The target was TusA, a small sulfurtransferase that passes sulfur between proteins. Its site was a mostly helical surface with a few loop residues, where hydrophobic side chains lay alongside acidic ones and lysines.

The target sequence was: MNFDVELNTLGMQCPVPIVKTAKKMKELQIGQVLKVISDDEGIKEDMPAWCKTTGNEFLGLEESGGQYTVYVKKVVG

The binder, a nanobody, began as: QVQLVESGGGLVQAGGSLRLSCAASGFISRAYITAWFRRAPGKEREFVAAIFVPRGRTFYTDSVKGRFTISRDHAKNTVSLQMNSLRPEDTAVYYCATLDLLTFEAYWGQGTRVTVSA

Modelled complex:
Amino acid sequence: MNFDVELNTLGMQCPVPIVKTAKKMKELQIGQVLKVISDDEGIKEDMPAWCKTTGNEFLGLEESGGQYTVYVKKVVG
Amino acid sequence: QVQLVESGGGLVQAGGSLRLSCAASGFISRAYITAWFRRAPGKEREFVAAIFVPRGRTFYTDSVKGRFTISRDHAKNTVSLQMNSLRPEDTAVYYCATLDLLTFEAYWGQGTRVTVSA
């Protein structure tokens, strides 16, 4: 999936991946896609929940070998 | 403007329990993290527990796992920290903090003192 910015959160436990995502998203322009890499299983539900409640768009999740890649789109300024 | 007010601190004997509360006034977005931190005399502030809203996922530092429980009361707009099996090393000023995950603005309470005597 195409993306504009990558954020690596491997080795970081919740809530750190969500906090870093929120911080990075403030730096993006509306319409840009953030790729987030994590090994925290909870991100599979945390990220869609964060997107739903903030109004940003959850584009997808890929999972391989205990590693999760999430794509989120900045929709709200 | 958001204001956080802690309550529930006090003096308790080792093995006892206390329940701290963090009440928020004003508007916070529907996505936020509320955390408890503590500062013992002469030490740096350390993380204790956090809850991610809306999902309600909780996080604890290792030294409090199994003894402390963080929870949210939607009706009262409060986050609580139930502290059981207290030990003298839990003595500290406890602070609640909330990070708004849309605006990335942080708010801190003034702290509540917890003293655990042997």

Residues are numbered sequentially along each chain, without an antibody scheme. Every structure and binding effect described here was predicted by computation, never measured. Each design was made from the best one so far, which I'll call the parent sequence.

With R30D, the binder was predicted to bind about as before, so the parent sequence stayed. In CDR1, Arg30 had only grazed the target's Thr53, whereas Asp30 rested against it. Reversing the charge beside this neutral residue seemed to matter little.

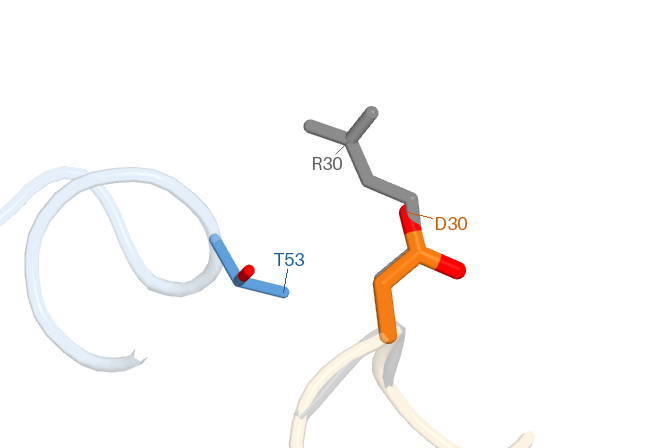
R30D beside target Thr53, with the old side chain gray, the new one orange and target residues blue. These views use one predicted model apiece and draw its polar contacts as dashes; a bond that most other predictions lack is treated as absent in the text.

P54D appeared inconsequential for predicted binding and was not kept. Pro54 in CDR2 had leaned on the target's Thr53, and aspartate hydrogen-bonded to it instead, while the binder's Arg57 lost its salt bridge to target Asp40. Gains and losses may have cancelled.

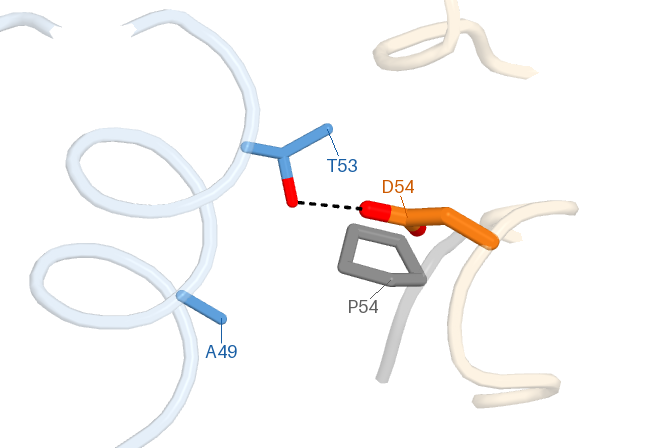
P54D with target Ala49 and Thr53.

Owing to L101W, the modeled complex weakened greatly. Leu101 in CDR3 had nestled among the target's Val19, Ala22 and Trp50, with a backbone hydrogen bond to Trp50. The variant could not be placed reliably, so I can only infer that tryptophan was too bulky for that hydrophobic spot.

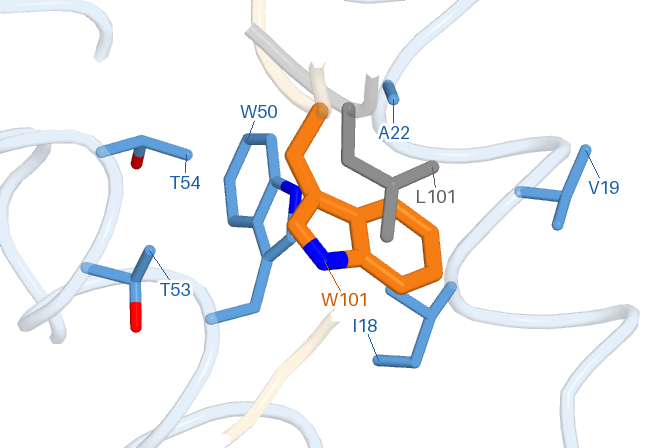
L101W among target Ile18, Val19, Ala22 and Trp50.

For the T103L variant, predicted binding improved, and this design became the parent sequence. Thr103 in CDR3 had made a backbone hydrogen bond to the target's Lys26, which leucine scarcely reached. The contacts did not explain the gain.

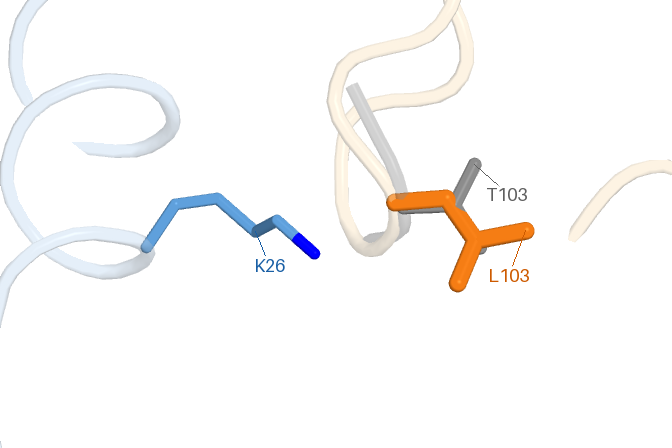
T103L next to target Lys26.

The modeled complex suggested that R57S+L103E loosened binding relative to the parent sequence. Arg57 in CDR2 had touched the target's Cys14 and formed salt bridges with Asp40 and Asp46; serine offered just a hydrogen bond to Asp46. The binder's Glu103 gained a salt bridge to target Lys26. Losing arginine may have outweighed that, though the two changes were not separated here.

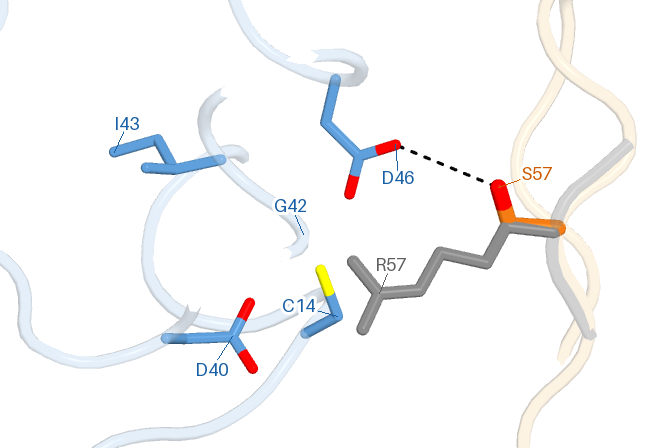
R57S with target Cys14, Asp40 and Asp46.

Carrying R55K, the binder formed a weaker predicted interaction than the parent sequence did. Arg55 in CDR2 had paired with both Glu45 and Asp46 of the target. Lysine held Glu45 but let go of Asp46, suggesting that positive charge alone was not enough.

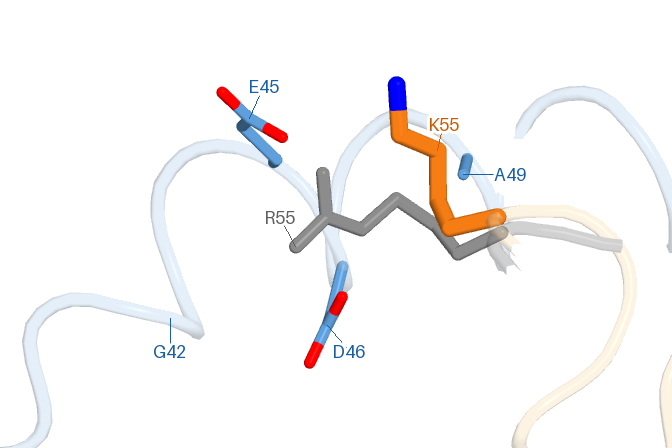
R55K facing target Glu45, Asp46 and Ala49.

With R55T, the binder was expected to bind far more avidly, and the change joined T103L in the parent sequence. Threonine gave up arginine's salt bridges but sat against the target's Asp46 and hydrogen-bonded to it. Unlike lysine, then, it kept Asp46 engaged. Being short and neutral, it may also have made room for the binder's Arg57, which exchanged target Asp40 for Glu45.

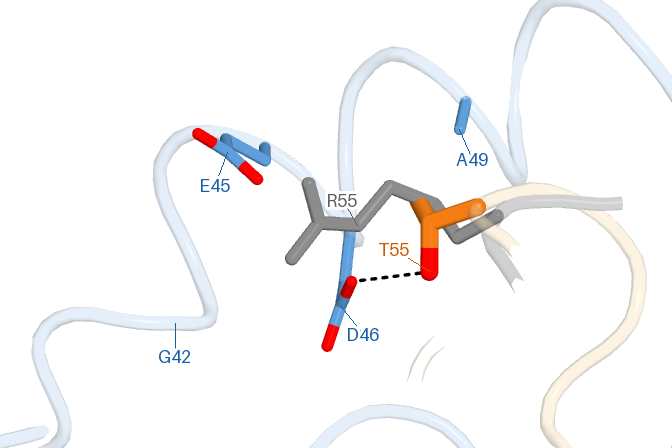
R55T facing target Glu45, Asp46 and Ala49.

R57S, now on its own, appeared highly detrimental to computed binding. Salt bridges to the target's Glu45 and Asp46 gave way to a hydrogen bond with Asp46. With Arg55 already gone, this change probably left the acidic patch without a positive partner.

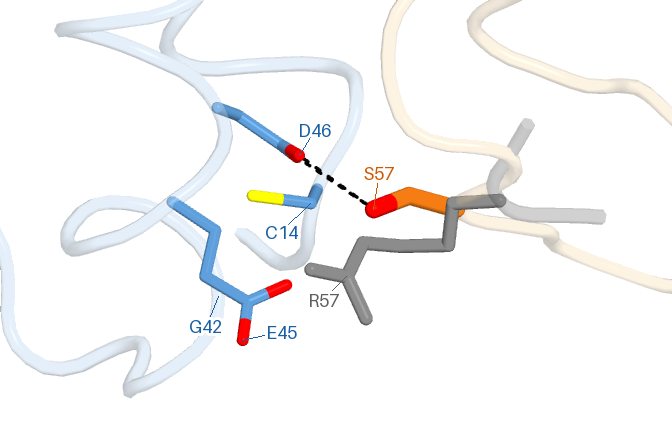
R57S near target Gly42, Glu45 and Asp46.

Owing to L99Y, the predicted complex weakened sharply. Tyrosine at this CDR3 position met the target's Val19, as leucine had, but its neighbors suffered: the binder's Leu101 lost its backbone hydrogen bond to target Trp50, and its Phe104 came away from Val19. The larger ring may have pushed the loop out of place.

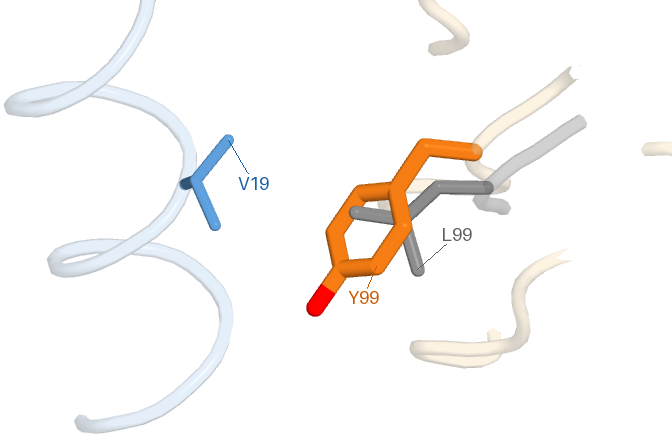
L99Y beside target Val19.

For the I33V+L102A variant, modeled binding deteriorated. Valine in CDR1 preserved isoleucine's contact with the target's Pro15, while alanine in CDR3 all but lost leucine's contact with target Thr54. Both changes trimmed hydrophobic surface, and either could have been responsible.

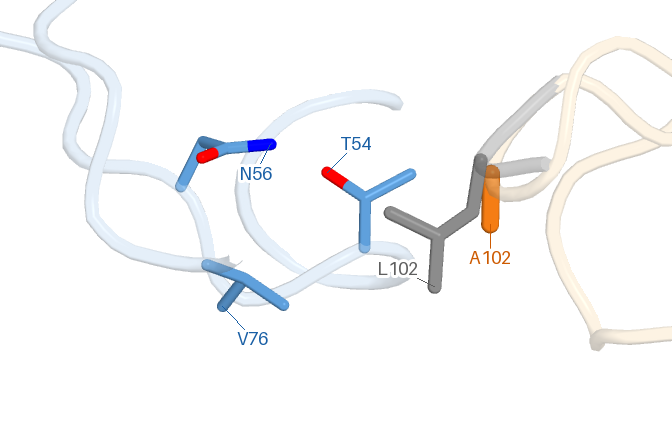
L102A with target Thr54, Asn56 and Val76.

The modeled complex suggested that P54N loosened binding greatly. Proline had rested on the target's Ala49 and Thr53; asparagine kept only Thr53, adding a hydrogen bond. The binder's Ala31 and Thr55 also lost their packing against target Thr53 and Asp46, respectively. Aspartate had been tolerated here earlier, so proline's rigid ring may have mattered more once Thr55 was its neighbor.

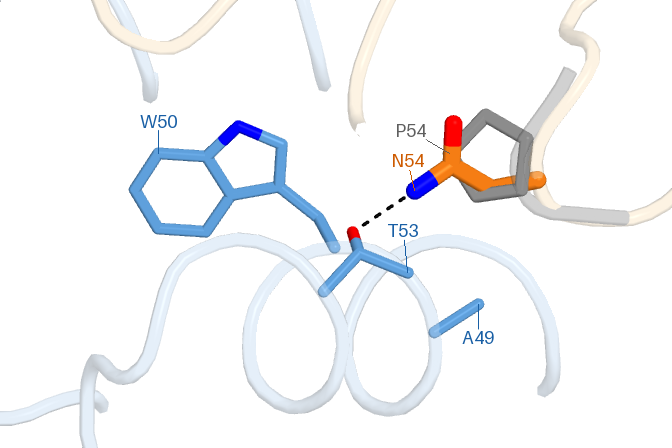
P54N near target Ala49, Trp50 and Thr53.

Carrying R30Y+F59W, the binder made a weaker computed interaction than the parent sequence. Tyr30 lay against the target's Thr53, as arginine by then did. In CDR2, Trp59 retained phenylalanine's contacts with target Cys14 and Pro15 and added a hydrogen bond to the Cys14 backbone. But the binder's Ala31, Pro54 and Thr55 each lost some packing, perhaps the price of accommodating the new rings.

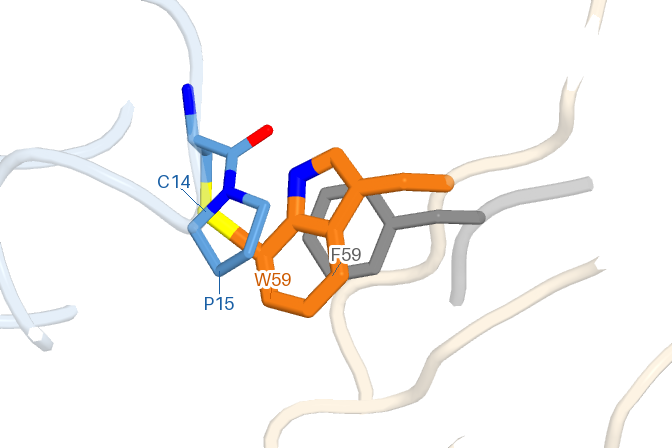
F59W beside target Cys14 and Pro15.

With I33L+F59I, the binder was predicted to bind more avidly, and both changes entered the parent sequence. Leu33 stayed on the target's Pro15, whereas Ile59 left Cys14 and Pro15 and found no lasting partner. Meanwhile the binder's Phe52 reached Pro15, and its Arg57 hydrogen-bonded to the backbone of target Gly42. The pair may have let these neighbors settle closer, but neither change could be credited alone.

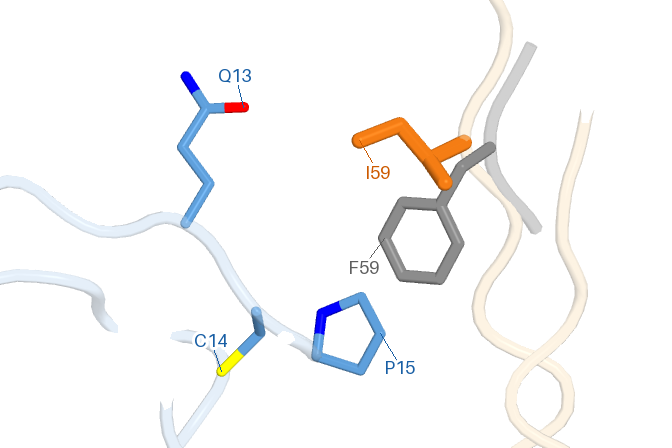
F59I with target Gln13, Cys14 and Pro15.

L102H appeared detrimental to predicted binding. Histidine touched the target's Thr54 just as leucine had, so the contacts offered little explanation. A more polar ring may simply have been a poorer packing partner.

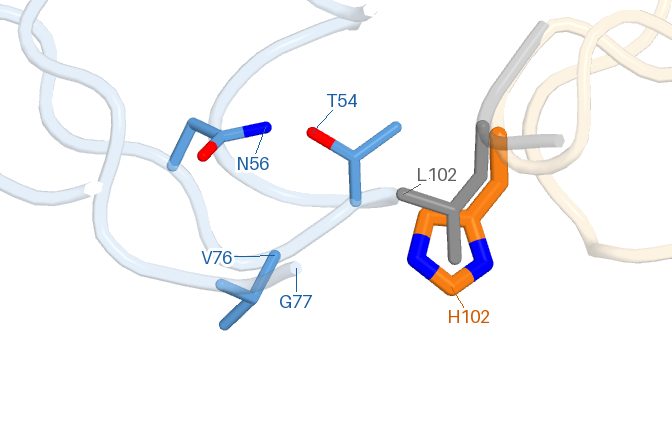
L102H near target Thr54, Asn56 and Val76.

Owing to F52R, the computed complex became far weaker. Phe52 in CDR2 had lain against the target's Pro15, Ile18 and Asp46, and no trustworthy arrangement emerged for the variant. Despite the nearby acid, a charged side chain probably could not replace a ring on this largely nonpolar surface.

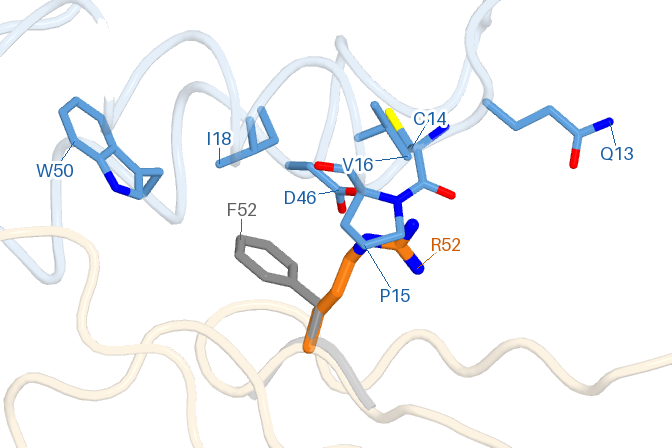
F52R laid onto the earlier design's pose, with target Pro15, Ile18, Asp46 and Trp50.

For the F104M variant, predicted binding declined. Phe104 in CDR3 had spanned the target's Val19, Ala22, Lys23 and Lys26. Methionine kept all but Val19, suggesting that the broad ring covered this helical face better than a slender chain.

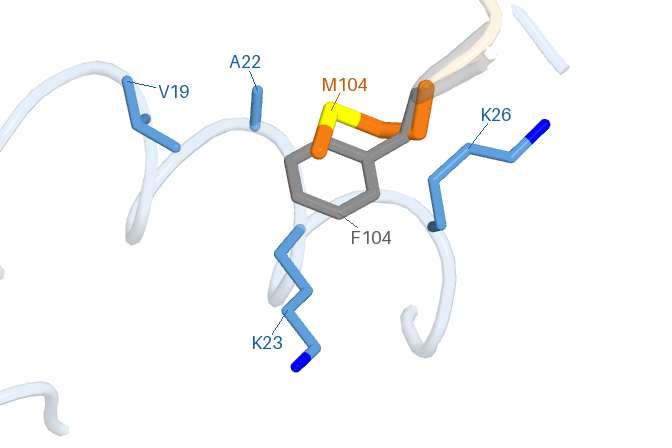
F104M against target Val19, Ala22, Lys23 and Lys26.

The best design overall therefore carried I33L+R55T+F59I+T103L, and it was predicted to bind far better than the starting nanobody.

Its sequence was: QVQLVESGGGLVQAGGSLRLSCAASGFISRAYLTAWFRRAPGKEREFVAAIFVPTGRTIYTDSVKGRFTISRDHAKNTVSLQMNSLRPEDTAVYYCATLDLLLFEAYWGQGTRVTVSA

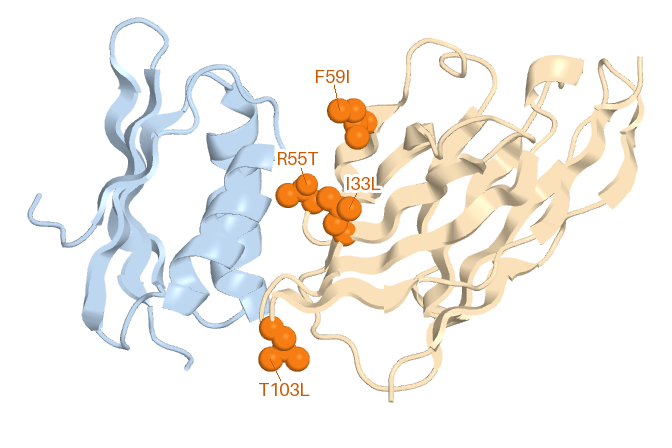
The whole final complex, with the target pale blue, the binder pale orange and the side chains that differ from the start as orange spheres.

So what did this target want from a binder? In CDR3, the predictions favored hydrophobic side chains of closely matched size: Leu99, Leu101 and Phe104 around the target's Val19, with Leu101 also reaching Trp50, and Leu102 on target Thr54. Leucine was also preferred to threonine at binder position 103, for unclear reasons. Around the target's Pro15, they favored the binder's aromatic Phe52, with Leu33 and Ile59 taken as a pair.

At the target's acidic Glu45 and Asp46, they favored a long positive side chain, the binder's Arg57, accompanied by the short hydrogen-bonding Thr55, with Pro54 retained beside it. They argued against large aromatics at binder positions 99 and 101, arginine at 52, asparagine at 54, lysine at 55, serine at 57, histidine at 102 and methionine at 104. A new hydrogen bond or salt bridge was no guarantee of better predicted binding, especially when contacts elsewhere were lost along with it.